Scientist: The target is the regulatory protein RecX from Hymenobacteraceae: MFQPKKKKVYTKKEALPKIAAYCAYQERTQNEVRAKLLDYGLDLEEADELVILLTQEKLLDEERYAQSFVRGKYGLKRWGRRKIQMGLKAKGLSDYCIRKGLQEIDPDVYWENLLHLLEKKNKTEGERNPMARRQKIQYFLQSKGYELDLIQDAWRELGLG

The starting design is a 79-residue minibinder: SSEEILQNVREIFRRAVAYARTNEELEAFFKEARDYLASKGVYPEFATNPDASLEEQIAQFERILTVVRIQLTLFEEAQ

In silico complex, binder last:
């Protein structure tokens, strides 16, 4: 069997301070940490042992990761829940961690974000056909992750028909 | 002595929380911690994230202290 040139290999003991620093730099998912440990040359069993240790040390915490992700996306980007959920699923987080992260959302702020986006999109949408115009605006808000029933409520709230 | 080193680094971070209002000021406290650790012959692998918000950089202090503790434990085991 043909093997490529070996990557630099750390023992588990040598890898520990490096992966701890990796986690301290920013929030990480278990998938990111496991991938990094494999890059260090550890096998799966060694990587799993370090993931457990990092979790015990609270250097790695997927619930905290999800909460941070949600705060950033909902607060700064004004994403709706569905887009946030898809993003966290793509990063490999469990449904439990995603639900815990979504609890960071203030329902009143979320509603205000939706109204803001709807008002802004309504002012800039150039479609003249009323039915097609509504569909384009609703599609845009759905693409930002907002629930259709809430979009319909927001539409009525703003008196748009 | 490891306890003393950790306590002194923690105190540097406590001052950072109390007084730093910009990322530049916070970076100065990280440099102070690195200089202190270097004066003790300790070179833990941690980096600051200049793109993180001030709040996020402050939140990483406990994680950095854990990195320092891990490094000190490994140093003691090598003795």

Where do they meet?

Colleague: The binder's third helix lies across a mostly helical patch of RecX, where nonpolar L16, P17, A20, A24 and L59 are bordered by charged K13, E27, E57 and R64. A binder loop reaches the target's K18 and Y25. The structures and binding effects, however believable, are all computed rather than measured.

Scientist: What does Y19E do to the binder?

Colleague: Predicted affinity holds steady, so the start remains the working design. The position is in the first helix, where neither tyrosine nor glutamate keeps any contact with RecX.

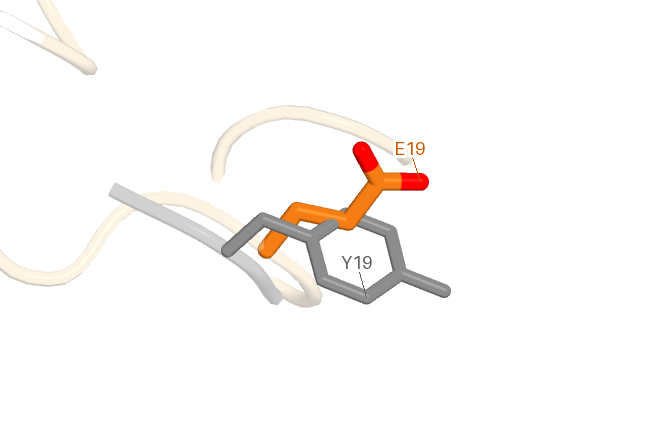
Y19E is shown with the old side chain gray and the new one orange; target residues, blue in close-ups, are too distant to appear. In every panel, a dashed line is a polar contact in that particular model; some don't hold up in repeat predictions, and the text doesn't count them.

Scientist: And V67F, in the third helix?

Colleague: Predicted affinity falls sharply. Valine rests against the target's A20, whereas the phenylalanine design cannot be placed reliably on RecX. The helices probably approach too closely here to admit a ring, so valine stays.

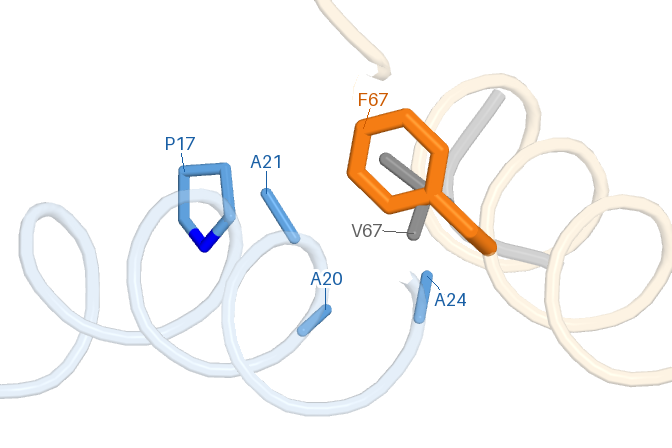
V67F is shown with target residues P17, A20, A21 and A24.

Scientist: How does I70F+L74D fare?

Colleague: The pair is expected to hurt and is dropped. Isoleucine meets the target's L16, and phenylalanine also reaches A20, E57 and L59, while binder T66 loses touch with E57. Further along the helix, leucine lies against the target's K13 and P17, but aspartate only grazes K13. Crowding or lost nonpolar contact could be responsible; this design can't separate them.

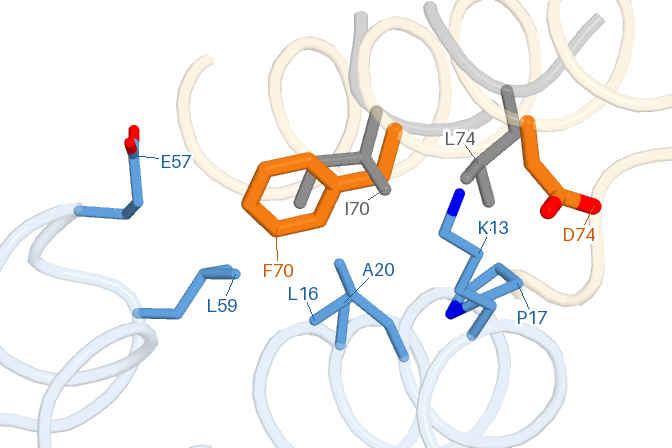
I70F+L74D is shown with target residues K13, L16, P17, A20, E57 and L59.

Scientist: What about R69A+L74R, on the same helix?

Colleague: It is predicted to be very harmful, so neither is kept. Alanine gives up the salt bridge to the target's E57, and binder T66 loses its contact there too. The new arginine at 74 leaves the target's K13 and P17 for L16. A positive charge may sit poorly between a lysine and a leucine, but either substitution could contribute.

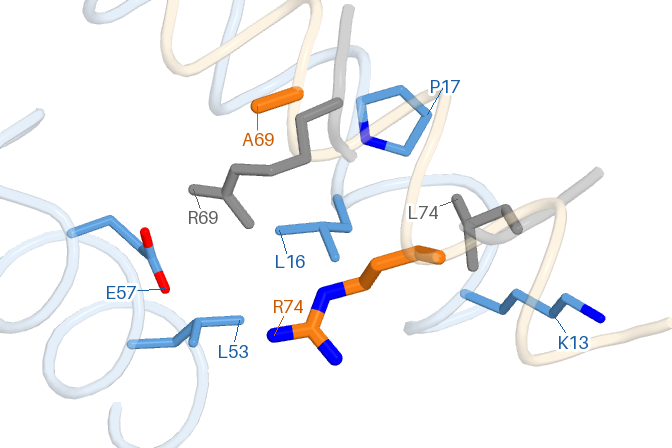
R69A+L74R appears with target residues K13, L16, P17, L53 and E57.

Scientist: In the loop, what comes of T48L+N49L?

Colleague: Predicted affinity falls, and the start stands. Position 48 only brushes the target's Y25 with either side chain. Binder N49 both lies against Y25 and hydrogen-bonds to it, while leucine keeps just the packing. That missing bond is a plausible cause, though N49L isn't seen alone.

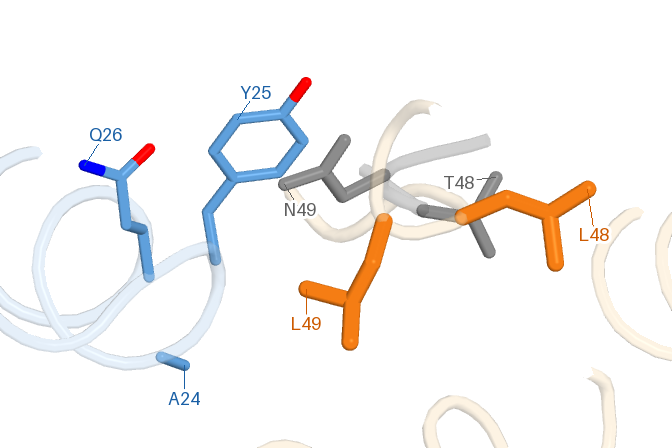
T48L+N49L is shown with target residues A24, Y25 and Q26.

Scientist: What happens with R63Y?

Colleague: It is expected to hurt badly and is set aside. From the third helix, arginine hydrogen-bonds to the target's C23 backbone, lies against A24 and L59, and forms a salt bridge with E27, despite the target's positive R64 nearby. With tyrosine, no dependable arrangement emerges. Presumably a rigid, neutral ring can't replace a flexible chain with a charged tip.

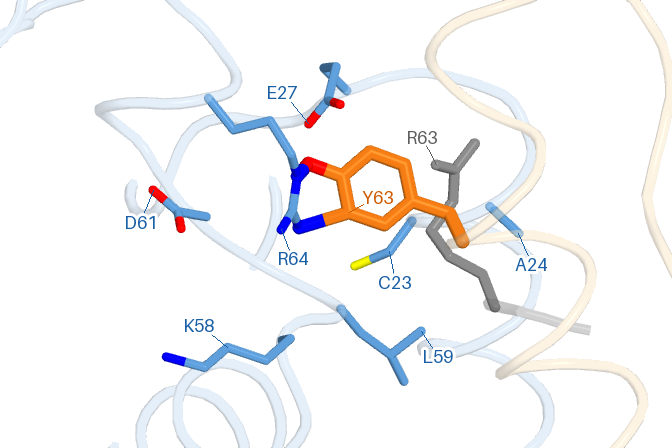
R63Y is shown with target residues including C23, A24, E27, L59 and R64.

Scientist: And Q71H?

Colleague: Predicted affinity rises, making this the working design. Glutamine, on the third helix, skims the target's P17, and histidine has no lasting contact, so the contacts don't explain the gain.

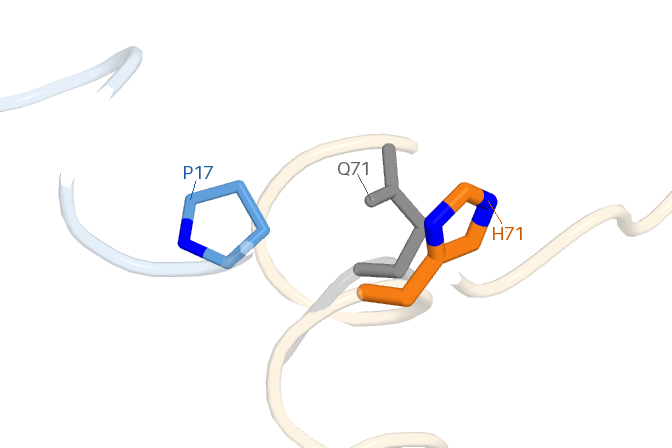
Q71H is shown beside target residue P17.

Scientist: What does adding Q57N do?

Colleague: It is predicted to be helpful and joins Q71H in the working design. Neither amide at this third-helix position holds on to RecX, but other contacts shift. Binder Q60 settles against the target's Y25 and loses its hydrogen bond to the A24 backbone. Binder H71 now meets the target's P17, and binder A47 eases off Y25. The shorter side chain may act indirectly, through how the helix sits.

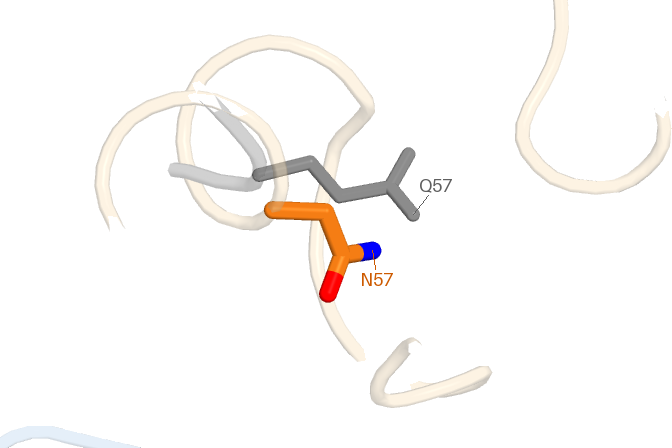
Q57N is shown with no target residue near enough to draw.

Scientist: How about H71S?

Colleague: It is predicted to be harmless, with no gain, so histidine stays. Serine gives up the ring's contact with the target's P17, which suggests that contact is worth little.

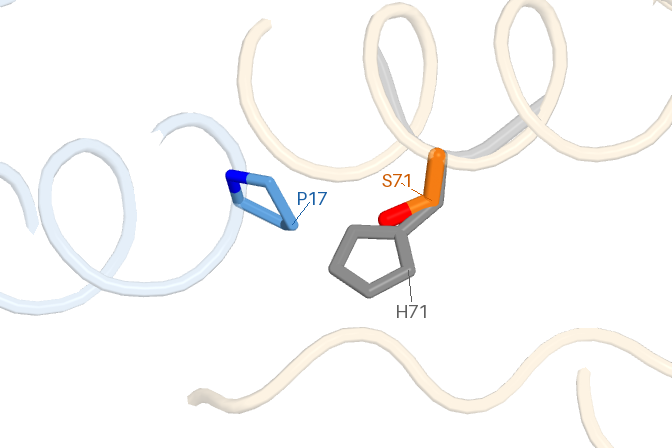
H71S appears with target residue P17.

Scientist: What is the outcome for R63W+R69D?

Colleague: Predicted affinity falls steeply, and both arginines are retained. They form salt bridges with the target's E27 and E57 respectively, and the substituted design has no trustworthy placement. Tryptophan removes a positive charge and aspartate reverses one, probably a poor match for those glutamates, though their shares are unknown.

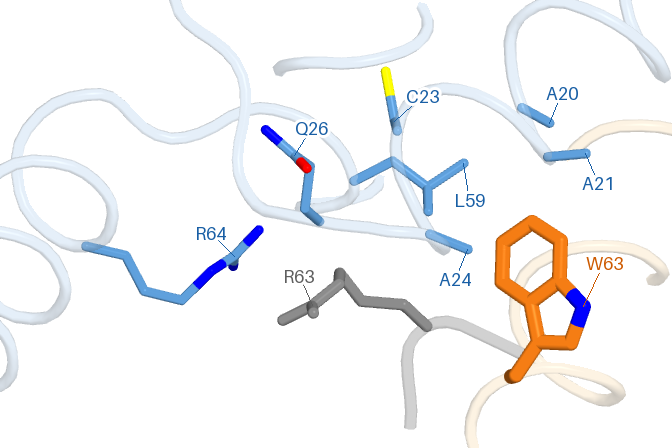
R63W is shown with target residues including C23, A24, Q26, L59 and R64.

Scientist: Back in the loop, what about T48M?

Colleague: Predicted affinity is essentially unchanged, and threonine stays. Both side chains merely skim the target's Y25. Binder H71 loses its contact with the target's P17, again at no apparent cost.

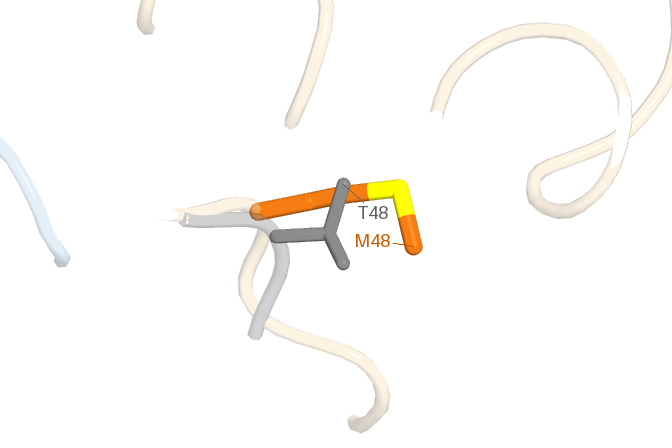
T48M is shown without target residues, none being close enough to draw.

Scientist: And Q60S+H71N?

Colleague: Together they are expected to help, and both enter the working design alongside Q57N. Glutamine lies against the target's A24 and Y25 and hydrogen-bonds to the Y25 backbone, whereas serine only grazes A24. Asparagine likewise touches the target's P17 more lightly than histidine. Meanwhile binder R63 adds a hydrogen bond to the target's C23 backbone beside its bond to A24. Smaller side chains may let that arginine seat better, but neither substitution can take the credit alone.

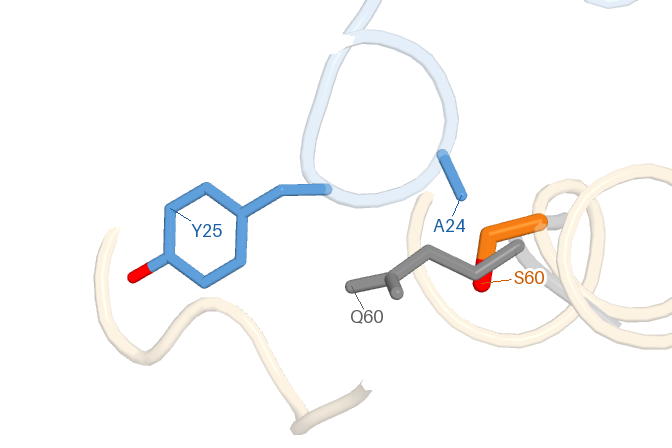
Q60S is shown with target residues A24 and Y25.

Scientist: What does R63W do by itself?

Colleague: It is predicted to be severely harmful, so arginine remains. No reliable complex is modelled with tryptophan. It seems unable to reproduce arginine's bonds to the target's C23 and A24 backbone, and it has no charge to pair with E27. The damage needs no accompanying change at binder position 69.

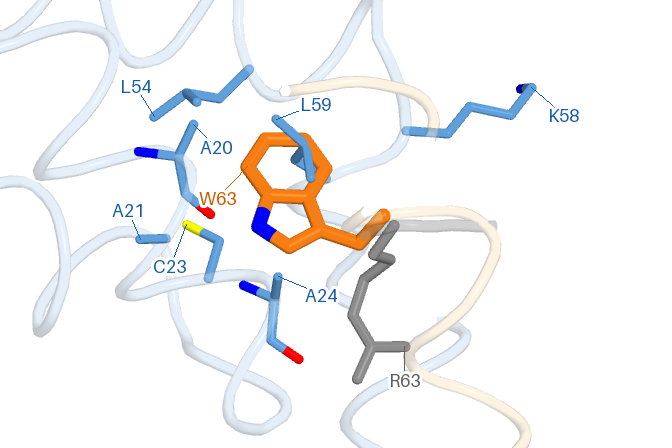
R63W is laid onto the earlier design's pose, with target residues including A20, C23, A24 and L59.

Scientist: And R69Q?

Colleague: Predicted affinity stays level, and the working design is unchanged. The salt bridge to the target's E57 disappears, as does binder T66's contact with it, while binder N49 gains a hydrogen bond to the target's Q26. The bridge looks dispensable, perhaps because water competes for its charges. That casts suspicion on L74R in R69A+L74R, although the replacement and background differ.

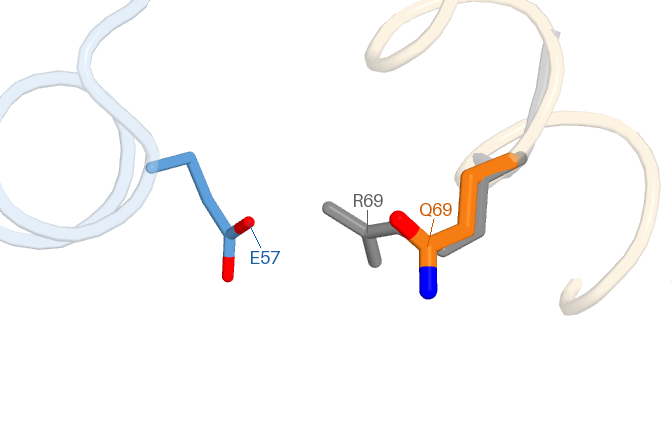
R69Q is shown beside target residue E57.

Scientist: How does I70W turn out?

Colleague: Predicted affinity falls, so isoleucine is kept. Tryptophan extends beyond the target's L16 to A20, L53, L54, E57 and L59, and binder N49 bonds to the target's Q26. Yet binder T66 loses the target's E57, as it does in the design containing I70F. A large ring may touch more surface while disturbing the helix's fit.

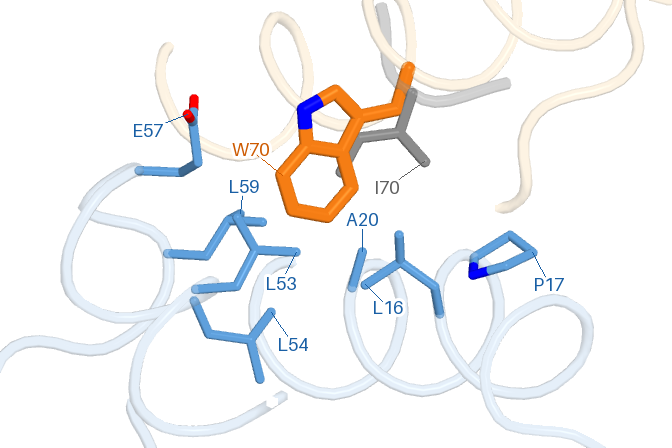
I70W appears with target residues L16, P17, A20, L53, L54, E57 and L59.

Scientist: What about A47S?

Colleague: It is expected neither to help nor to hurt, and isn't adopted. Alanine and serine both sit at the fringe of the target's Y25. The bond from binder N49 to the target's Q26 appears again, without evident benefit.

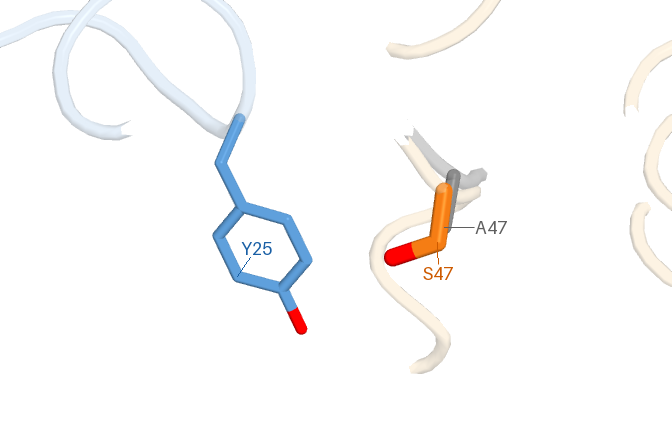
A47S is shown with target residue Y25.

Scientist: And P50I, in the same loop?

Colleague: This one is predicted to be harmless, though no better, so proline stays. Either residue scarcely reaches the target's Y25, and the loop apparently doesn't depend on proline's rigidity.

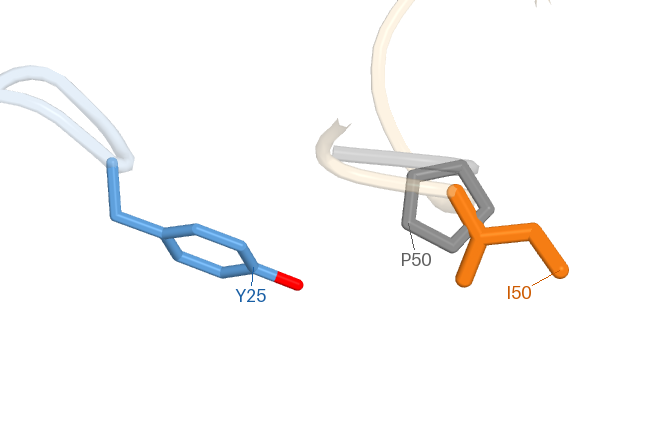
P50I appears beside target residue Y25.

Scientist: What comes of N71Y+E77W?

Colleague: The combination is predicted to be harmful and is left out. Tyrosine, like asparagine, only brushes the target's P17. Near the third helix's end, tryptophan trades glutamate's salt bridge with the target's K13 for a glancing touch. Binder T66 also loses the target's E57, while binder N49 gains its bond to Q26. The lost charge pair is a reasonable suspect, but added bulk at either position could matter.

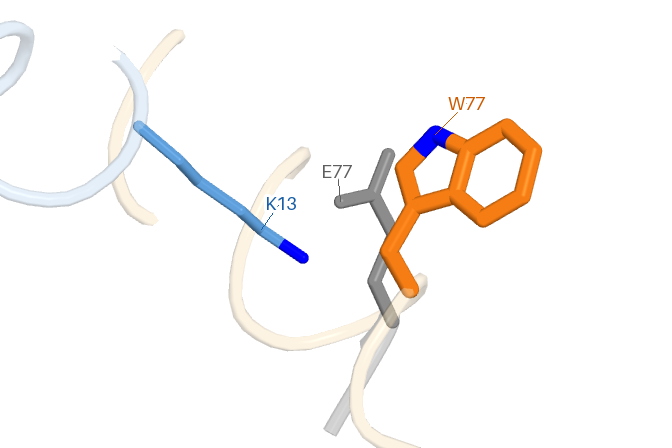
E77W is shown with target residue K13.

Scientist: How about T66V?

Colleague: Predicted affinity hardly moves, and threonine is retained. Similarly shaped valine lies against the same target residues, E57 and L59, and binder I70 picks up contact with the target's P17. Shape seems to matter more here than the hydroxyl.

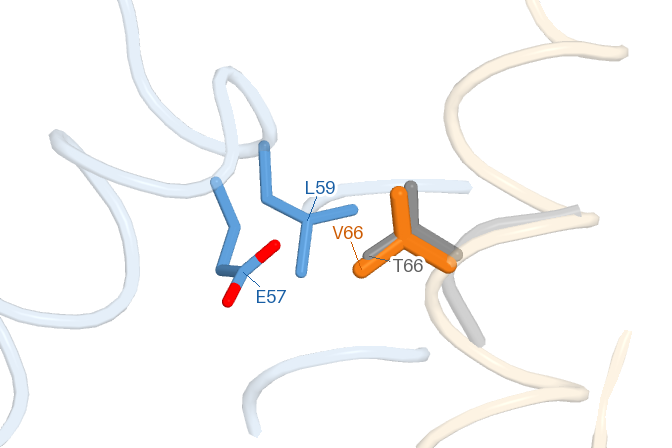
T66V is shown with target residues E57 and L59.

Scientist: Which design is best overall?

Colleague: The one carrying Q57N+Q60S+Q71N relative to the start. Its predicted affinity is far higher, and its interface is modelled with confidence: SSEEILQNVREIFRRAVAYARTNEELEAFFKEARDYLASKGVYPEFATNPDASLEENIASFERILTVVRINLTLFEEAQ

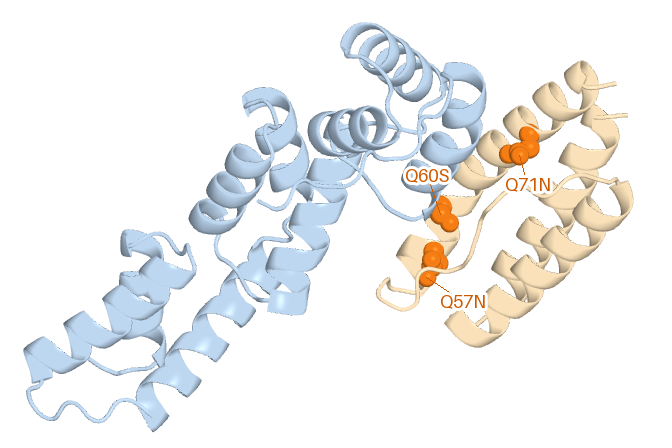
The whole final complex shows the target in pale blue and the binder in pale orange, with side chains that differ from the start as orange spheres.

Scientist: So what does RecX want from a binder?

Colleague: The predictions favor a close-fitting helix with arginine at 63, bonding to the target's C23 and A24 backbone and pairing with E27. They favor aliphatic side chains along that face: binder V67 on the target's A20, I70 on its L16, and probably L74 on its K13 and P17. Threonine or valine suits binder position 66. Binder N49 against the target's Y25 and binder E77 opposite its K13 seem worth keeping, though that evidence comes from paired substitutions.

Around this core, the predictions favor small polar residues: asparagine at binder position 57, and serine at 60 together with asparagine at 71. Binder positions 19, 47, 48 and 50 tolerate the single substitutions tried, and 69 accepts glutamine. They argue against aromatic rings at 63, 67 and 70 and, less certainly, against a charge at 74.